# An antibody against the helix and strands of an acyltransferase

How does an antibody grip a surface that is partly oily and partly charged? This site on the RTX toxin-activating lysine-acyltransferase from Rhodobacterales sets a helical stretch carrying both positive and negative side chains beside a patch of aromatic and aliphatic ones. A binder must cover the nonpolar surface while replacing the water it strips from the polar groups. All structures and outcomes described here are computed predictions, and none comes from an experiment.

Target sequence: MTDQKGTFPTVDAQTFASVMGQAVWLMAMSKDHRELPIKTVEELLSPAILLKQFRLYSQGKQPLAFVIWASVSDEIKARLDSGGKLQELTEWRSGANIVVVECISPLHPADTFIEKFMASAQEAQANA

Starting antibody Fv: VH: QITLKESGPTLVKPTQTLTLTCTVSGFDLSNAGIHWIRQPPGKALEWLGVIKPDGSTRYNAAFMSRLTITKDNSKNQVVLTMNNMDPVDTATYYCARNFHSARTLAYWGQGTLVTVSS VL: DIQMTQSPSSLSASVGDRVTITCKASQDIIIFLAWYQQKPGKAPKLLIYDADERATGVPDRFSGSGYGTDFTFTISSLQPEDIATYFCQQNYDSPLTFGQGTKLEIK

Predicted complex (target, then binder):
Amino acid sequence: MTDQKGTFPTVDAQTFASVMGQAVWLMAMSKDHRELPIKTVEELLSPAILLKQFRLYSQGKQPLAFVIWASVSDEIKARLDSGGKLQELTEWRSGANIVVVECISPLHPADTFIEKFMASAQEAQANA
Amino acid sequence: QITLKESGPTLVKPTQTLTLTCTVSGFDLSNAGIHWIRQPPGKALEWLGVIKPDGSTRYNAAFMSRLTITKDNSKNQVVLTMNNMDPVDTATYYCARNFHSARTLAYWGQGTLVTVSS
Amino acid sequence: DIQMTQSPSSLSASVGDRVTITCKASQDIIIFLAWYQQKPGKAPKLLIYDADERATGVPDRFSGSGYGTDFTFTISSLQPEDIATYFCQQNYDSPLTFGQGTKLEIK
């Protein structure tokens, strides 16, 4: 048997599995996330990881928080602000509004990581 | 390439107002925050404050009463004004820009020494 | 304000030695700590951010670790060009605060 399988266009299979595993580990520890249906993994985590639109905060190899973000149009932002969801992969990069879609932070207040992420992400986008 | 350079007087008398200018290049001030930090001789760095991309400011409470930071995006200049200088304010003054985090200071000017004496 | 206390205040070591500097925060800052190198007459240079992430272009011999209040900076094999003062900085909360520094010399 030859190893002729291709690689993922943005993330290799081992990296994808490692990031997914850490995100799910954090979900399982989180009161807000542990009761979510397993389809959430495919609908939310997979797009974020494939697009590299996440930030994993860690202490060494110990995951601490997982922030999922999107860059959206004014229309999509309004939908998210009203409690709606991203529905298509193209919506994750539909405009210039950086939004945190989800923050999984079982050990510390989620707002701590959200604020750190938003400052960094808006700064990086403005200067890219 | 990103550069920052501090300029202004190097000698100030007690009670006078210090005005320092940070001139930047390689990025747009409307897109980045600029911090001011000082270092008294032989002592730790002290954060003075920041002016954010939108022009809003945040100051260290210890200096808030006599500190003003302003900017002119079109001139690529950020100005520090510190009133009522005292010999204890003798320090090297730096401007800096963050990278990867709003508060991680990756780009620094060379610094300018300000001596406050009679 | 969050106070940052470094140890030791000065350190003398030989080329090739492993050097360790510690930094203690007066309250929990999670991982939001940076390490800087400052050579005489120069501006500080960022080496480590978020406790253990190396900045771009920083050699592998520099590393950081820690969580909560206790943080460690390590040079795995000291080089002659590493003579400098090293200091930590918390960026968890305003005002940003710095350790007093550790002066590193080659003996």
């Amino acid at each position: 048997m030859t190893d002729q399988k291709g690689t993922f266009p943005t993330v290799d299979a081992q990296t994808f599995a490692s990031v997914m595993g850490q995100a799910v580990w954090l979900m399982a520890m989180s009161k807000d996330h542990r009761e979510l249906p397993i389809k959430t993994v495919e609908e939310l985590l997979s797009p974020a990881i494939l697009l590299k639109q996440f930030r994993l905060y860690s202490q060494g190899k110990q995951p601490l928080a997982f922030v999922i973000w999107a860059s959206v149009s004014d229309e999509i932002k309004a939908r998210l602000d009203s409690g709606g969801k991203l529905q298509e992969l193209t919506e994750w990069r539909s405009g210039a509004n950086i939004v945190v879609v989800e923050c999984i932070s079982p050990l510390h207040p989620a707002d701590t990581f959200i604020e750190k992420f938003m400052a960094s992400a808006q700064e990086a986008q403005a200067n890219a | 390439q990103i550069t920052l350079k501090e300029s202004g007087p190097t000698l100030v008398k007690p009670t006078q107002t210090l005005t320092l200018t940070c001139t930047v290049s390689g990025f747009d001030l409307s897109n980045a925050g600029i911090h001011w930090i000082r270092q008294p001789p032989g002592k730790a760095l002290e954060w003075l404050g920041v002016i954010k991309p939108d022009g809003s400011t945040r100051y260290n409470a210890a200096f808030m009463s006599r500190l003003t930071i302003t900017k002119d995006n079109s001139k690529n200049q950020v100005v520090l004004t510190m009133n009522n200088m005292d010999p204890v304010d003798t320090a090297t003054y730096y401007c800096a820009r963050n990278f990867h985090s709003a508060r991680t200071l990756a780009y620094w000017g060379q610094g300018t020494l300000v001596t406050v004496s009679s | 304000d969050i106070q940052m206390t470094q140890s030791p205040s000065s350190l003398s070591a030989s080329v090739g030695d492993r050097v360790t500097i510690t930094c203690k925060a007066s309250q929990d800052i999670i991982i939001f700590l940076a390490w800087y190198q400052q050579k005489p007459g120069k501006a500080p240079k960022l080496l480590i951010y978020d406790a253990d992430e190396r900045a771009t272009g920083v050699p592998d011999r520099f590393s950081g670790s820690g969580y909560g209040t206790d943080f460690t900076f390590t040079i795995s094999s000291l080089q002659p060009e590493d003579i400098a003062t090293y200091f930590c900085q918390q960026n968890y909360d305003s005002p940003l605060t710095f350790g007093q520094g550790t002066k590193l010399e080659i003996k």

Residues are numbered sequentially along each chain, not by an antibody scheme. Each mutant is compared with the parent, meaning the best design so far. In the starting model, the heavy-chain loops lie along the target helix as far as Ala126, while light-chain residues cover target Phe113, Lys116, His108 and the neighboring strands.

## The helix salt bridge and the strand face

What happens when heavy-chain p.Phe27Arg is combined with heavy-chain p.Arg97Lys? Predicted affinity is lower, and the starting design remains the parent. There, Phe27 has no steady target contact, while Arg97 forms a salt bridge with target Glu123. The mutant cannot be placed reliably, so its contacts are unknown. Lysine keeps the charge but lacks the reach and flat hydrogen-bonding group of arginine. That could matter, although the new charge at position 27 may also contribute.

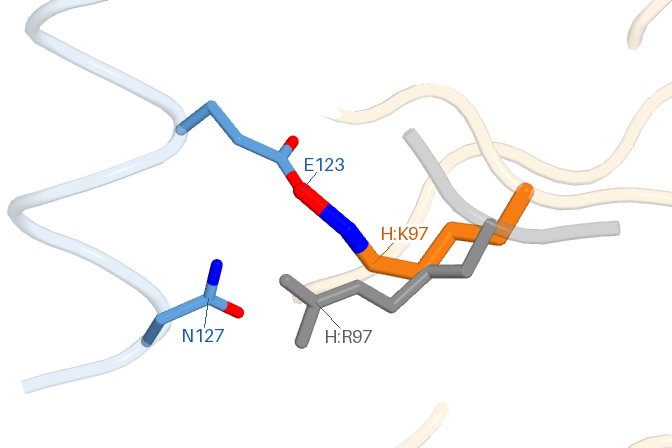
Heavy-chain p.Arg97Lys is shown with the old side chain in gray, the new one in orange, and target Glu123 and Asn127 in blue. The close-ups each come from a single predicted structure, whose polar contacts are dashed; the text goes by what most predictions agree on, which may be fewer bonds.

How does heavy-chain p.Arg97His fare alongside light-chain p.Ile31Leu? This mutant has lower predicted affinity and is set aside. In the parent, Arg97 pairs with target Glu123, and Ile31 rests against target Tyr57, Gln59 and Leu64. No dependable pose emerges for the mutant. Histidine is shorter than arginine and mostly uncharged, so it is probably a poor partner for glutamate, while leucine moves the branch point of a packed side chain. The two effects cannot be separated.

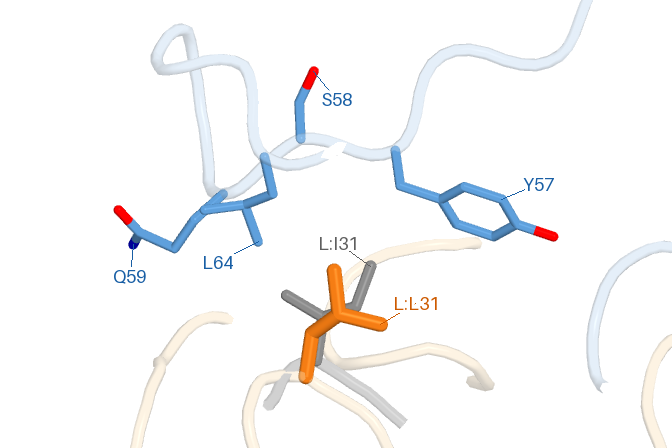
Light-chain p.Ile31Leu appears beside target Tyr57, Ser58, Gln59 and Leu64.

## Heavy-chain loops along the helix

What follows from heavy-chain p.Gly33Thr and p.Phe99Gly together? Predicted affinity is higher, and both mutations pass into the new parent. Gly33 only grazes target Glu123, whereas Thr33 hydrogen-bonds to it through both backbone and side chain. Position 99 has no steady contact before or after.

Elsewhere, heavy-chain Asp28 gains a backbone hydrogen bond with target Ala126, heavy-chain Pro53 settles against target Gln122, and heavy-chain Arg97 bonds to the backbone of target Glu123. Light-chain Phe32 loses contact with target Tyr57. A hydroxyl suits a carboxylate well, but removing the phenyl ring may also let the loops settle, so neither mutation earns sole credit.

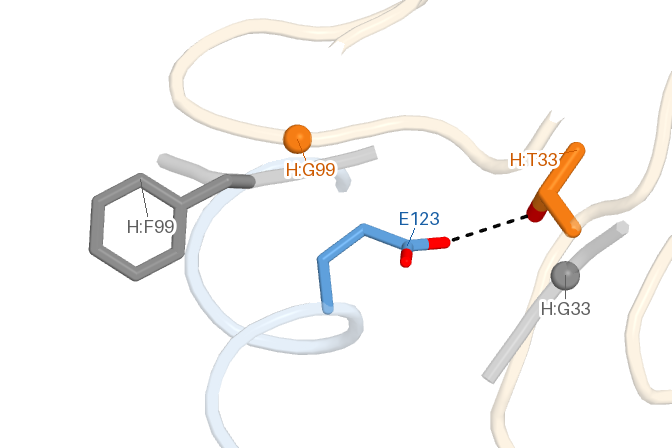
Heavy-chain p.Gly33Thr and p.Phe99Gly are drawn with target Glu123.

What do heavy-chain p.His100Pro and p.Tyr107Ser do? They give higher predicted affinity, and this mutant becomes the parent. Pro100 keeps the backbone hydrogen bond that His100 makes to target Ser120. Ser107 gives up the faint contact of Tyr107 with target Asn127, and heavy-chain Asn31 gains packing against target Gln125. Proline restricts its backbone and might hold the loop in a suitable shape, though the contacts alone explain little.

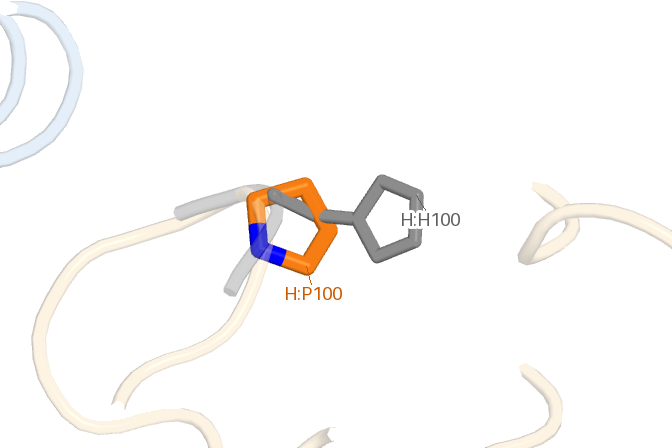
Heavy-chain p.His100Pro is shown with no target residue near enough to draw.

What if heavy-chain p.Ser107Tyr restores the tyrosine? Predicted affinity is essentially unchanged, and the parent keeps Ser107. Neither residue holds a steady target contact here. Since this reversal makes so little difference, the preceding gain probably comes from heavy-chain Pro100.

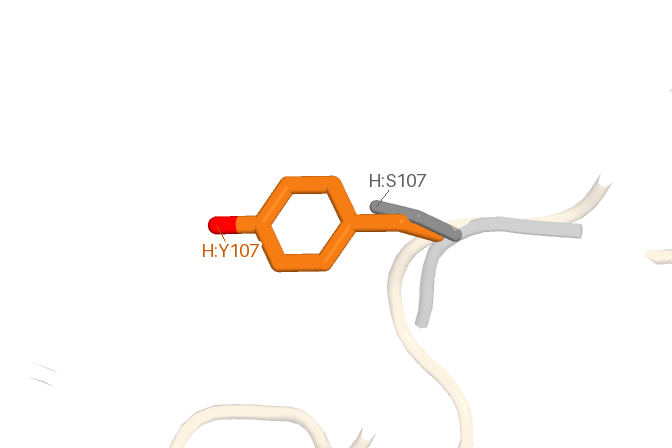
Heavy-chain p.Ser107Tyr is shown without target residues, as none lies close enough.

How does the interface respond to heavy-chain p.Ala32Arg with light-chain p.Asp28Thr? Much lower predicted affinity results, so neither is kept. In the parent, Ala32 brushes target Glu123 and Ala126, and light-chain Asp28 brushes target His108. The mutant's position on the target is uncertain. Arginine might seem a natural partner for the nearby glutamate, but it may not fit where alanine sits. The loss of the light-chain charge could contribute too.

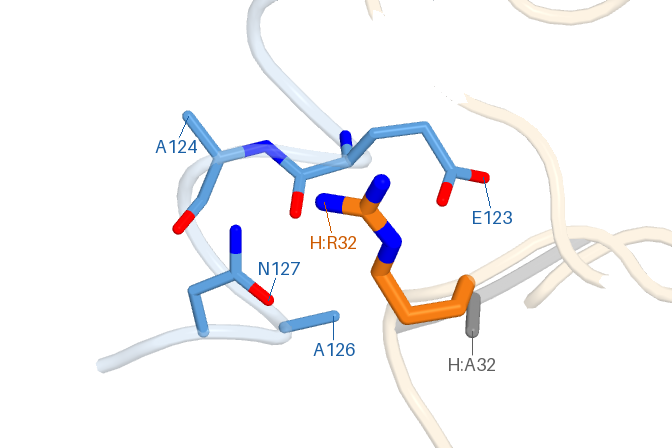
Heavy-chain p.Ala32Arg, with the mutant laid onto the parent's pose, is shown among target Glu123, Ala124, Ala126 and Asn127.

What is the effect of heavy-chain p.Asp28Met plus p.Ala102Val? Predicted affinity is far lower, and the parent stands. Asp28 packs against target Ala126 and shares a backbone hydrogen bond with it, whereas Met28 hardly reaches it. Val102 packs against target Lys116 and Ala119 but lacks the backbone hydrogen bond from Ala102 to Lys116. Heavy-chain Asn31 and Pro53 also lose their packing on target Gln125 and Gln122, respectively. The larger nonpolar side chains may together shift the loops out of hydrogen-bonding position.

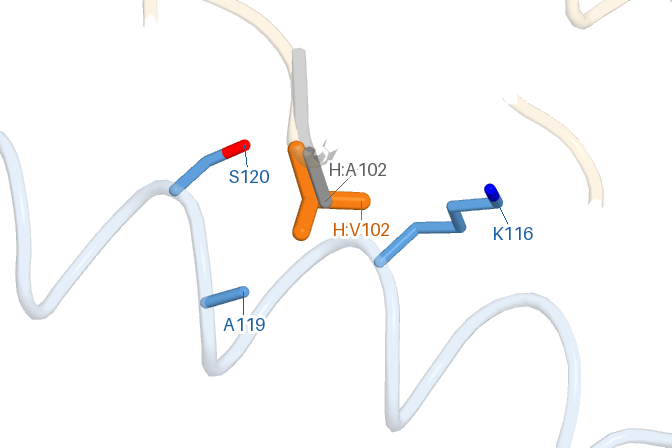
Heavy-chain p.Ala102Val is pictured with target Lys116, Ala119 and Ser120.

And heavy-chain p.Ser101Trp on its own? The mutant's predicted affinity is much lower, and serine stays. Ser101 lightly touches target Lys116 and Ser120. Trp101 finds new packing on target Phe117 and Ala124, but the backbone hydrogen bonds from heavy-chain Pro100 to target Ser120 and from heavy-chain Ala102 to target Lys116 disappear. The indole ring seems to displace the loop, at a cost that its own contacts do not repay.

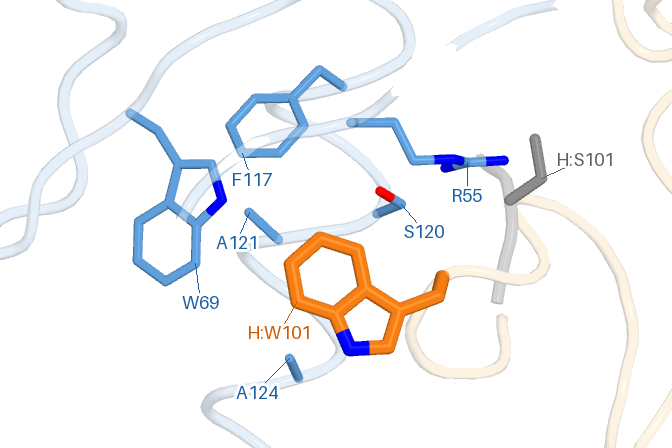
Heavy-chain p.Ser101Trp, with the parent laid onto the new pose, is shown near target Arg55, Trp69, Phe117, Ser120, Ala121 and Ala124.

## Around target His108 and Glu123

Where do light-chain p.Asp28Thr and p.Ile30Phe lead? Predicted affinity ends up far lower, and both are dropped. The parent's Asp28 skims target His108, while Ile30 nestles against His108 and Phe113. Modelling yields no trustworthy pose for the mutant. A rigid phenyl ring may crowd these target rings, but p.Asp28Thr also occurs in an earlier mutant with a large predicted loss and could be responsible.

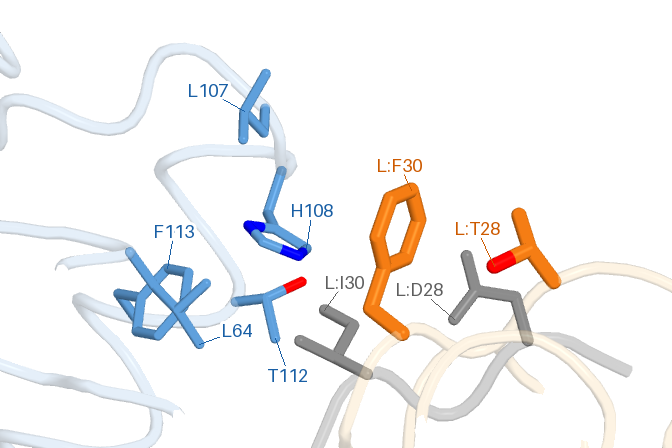
Light-chain p.Ile30Phe and p.Asp28Thr appear with target Leu64, Leu107, His108, Thr112 and Phe113.

What comes of heavy-chain p.Asn98His with p.Gly99Phe? The pair gives much lower predicted affinity and is not carried forward. Asn98 lies against target Glu123 in the parent, and Gly99 just touches it. The mutant has no reliable pose from which to read contacts. Adjacent rings might overfill the space beside the glutamate, which would fit the earlier gain when Phe99 is removed, although neither comparison isolates position 99.

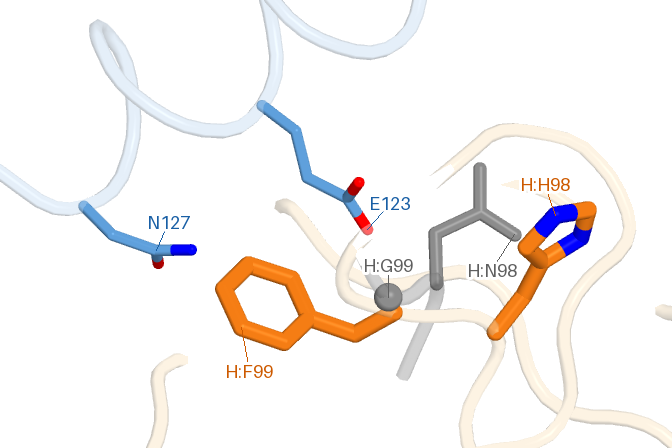
Heavy-chain p.Asn98His and p.Gly99Phe are shown near target Glu123 and Asn127.

## The helix flanks and neighboring strands

Does heavy-chain p.Asn31Lys change anything? Predicted affinity stays about level, and the parent retains asparagine. Lys31 preserves the packing on target Gln125 and Ala126 but loses the hydrogen bond to target Gln122. That bond apparently adds little, perhaps because water serves the glutamine equally well.

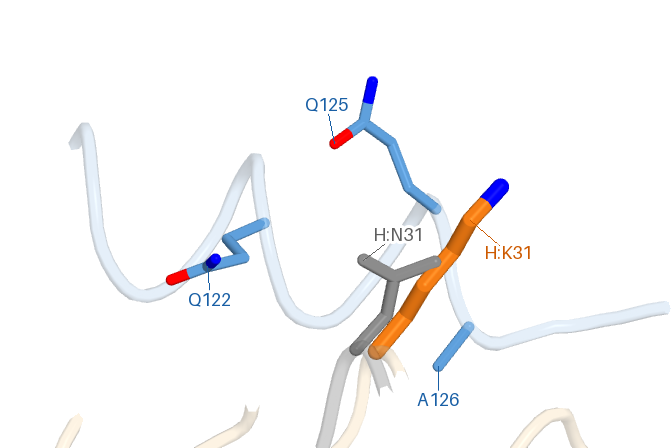
Heavy-chain p.Asn31Lys is drawn beside target Gln122, Gln125 and Ala126.

How about heavy-chain p.Arg103Gly? Predicted affinity is higher, making this mutant the parent. Arg103 forms a salt bridge with target Glu115 but also sits close to the positive charge of target Lys116. Gly103 has no steady contact, while heavy-chain Arg97 gains packing on target Glu123 and light-chain Phe32 on target Thr112. Relief of repulsion plausibly outweighs the lost salt bridge, and glycine's small size and flexibility may help too.

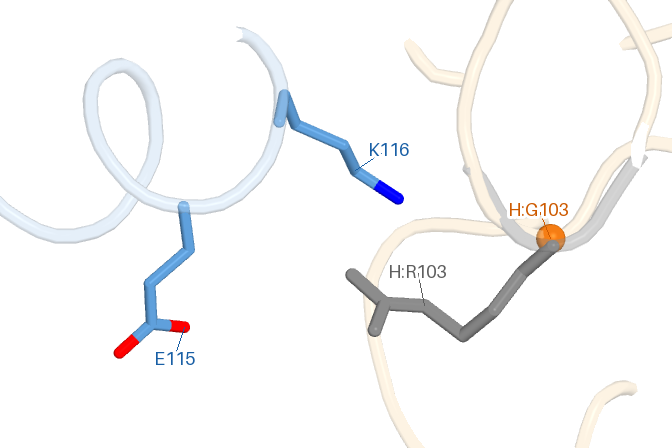
Heavy-chain p.Arg103Gly is shown with target Glu115 and Lys116.

What happens when heavy-chain p.Asn31Lys is joined by heavy-chain p.Asn98Ile? This combination has lower predicted affinity, leaving the parent in place. Lys31 again keeps its packing and loses the bond to target Gln122. Ile98 contacts target Glu123, as Asn98 does. Heavy-chain Pro53 leaves target Gln122, and heavy-chain Ala102 now packs against target Lys116 while its backbone hydrogen bond moves from Lys116 to Ser120. Because p.Asn31Lys alone is neutral in the previous parent, isoleucine is the likelier cause, perhaps because its branched, nonpolar side chain suits a charged neighbor poorly.

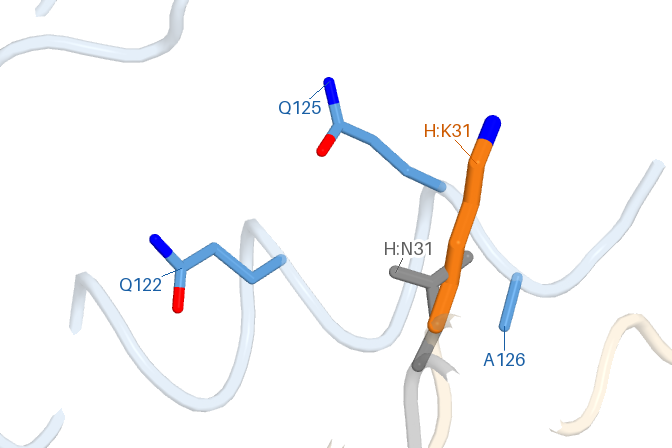
The p.Asn31Lys mutation of this heavy-chain pair appears with target Gln122, Gln125 and Ala126.

How do heavy-chain p.Ala32Trp and light-chain p.Ile31Tyr fare together? Predicted affinity is far lower, and neither is adopted. In the parent, Ala32 makes glancing contact with target Glu123 and Ala126, and Ile31 leans on target Tyr57. The mutant cannot be positioned with confidence. Crowding by either new ring is plausible, but neither position is ever changed alone.

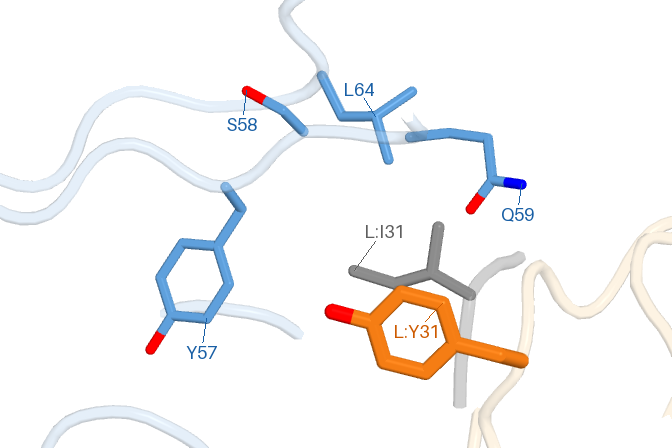
Light-chain p.Ile31Tyr is pictured beside target Tyr57, Ser58, Gln59 and Leu64.

## The whole interface

The best design carries heavy-chain p.Gly33Thr, p.Phe99Gly, p.His100Pro, p.Arg103Gly and p.Tyr107Ser, with the light-chain sequence unchanged. Its predicted affinity is far higher than that of the starting design, and its interface is modelled with confidence.

Its sequence: VH: QITLKESGPTLVKPTQTLTLTCTVSGFDLSNATIHWIRQPPGKALEWLGVIKPDGSTRYNAAFMSRLTITKDNSKNQVVLTMNNMDPVDTATYYCARNGPSAGTLASWGQGTLVTVSS VL: DIQMTQSPSSLSASVGDRVTITCKASQDIIIFLAWYQQKPGKAPKLLIYDADERATGVPDRFSGSGYGTDFTFTISSLQPEDIATYFCQQNYDSPLTFGQGTKLEIK

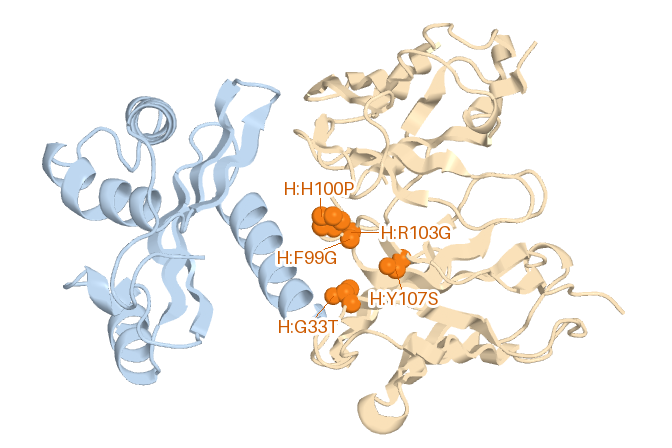
The whole final complex shows the target in pale blue and the binder in pale orange, with side chains that differ from the start as orange spheres.

The predictions favor a polar surround for target Glu123: arginine at heavy-chain 97, threonine's hydroxyl at 33 and asparagine's amide at 98. Heavy-chain Asp28, Asn31 and Pro53 cover the nearby helix, with lysine tolerated at 31. They also favor a compact heavy-chain loop of Gly99, Pro100, Ser101, Ala102 and Gly103, whose backbone bonds to target Lys116 and Ser120. Heavy-chain 107 accepts serine or tyrosine.

On the light-chain side, the favored model uses hydrophobic Ile30, Ile31 and Phe32, together with framework Tyr67, to cover the patch around target Tyr57, Leu64, His108 and Phe113. Light-chain Asp50 pairs with target Arg55, while light-chain Asp52 and Asn91 hydrogen-bond to target Gly60 and Lys116, respectively. Of these binder residues, only the isoleucines are varied.

The predictions argue against a positive charge beside target Lys116 and against added bulk that costs backbone hydrogen bonds to the helix. On the weaker evidence of paired mutations, they also discourage replacing heavy-chain Arg97 or Asp28 of either chain, and placing larger side chains at heavy-chain 32 and 99 or light-chain 30 and 31.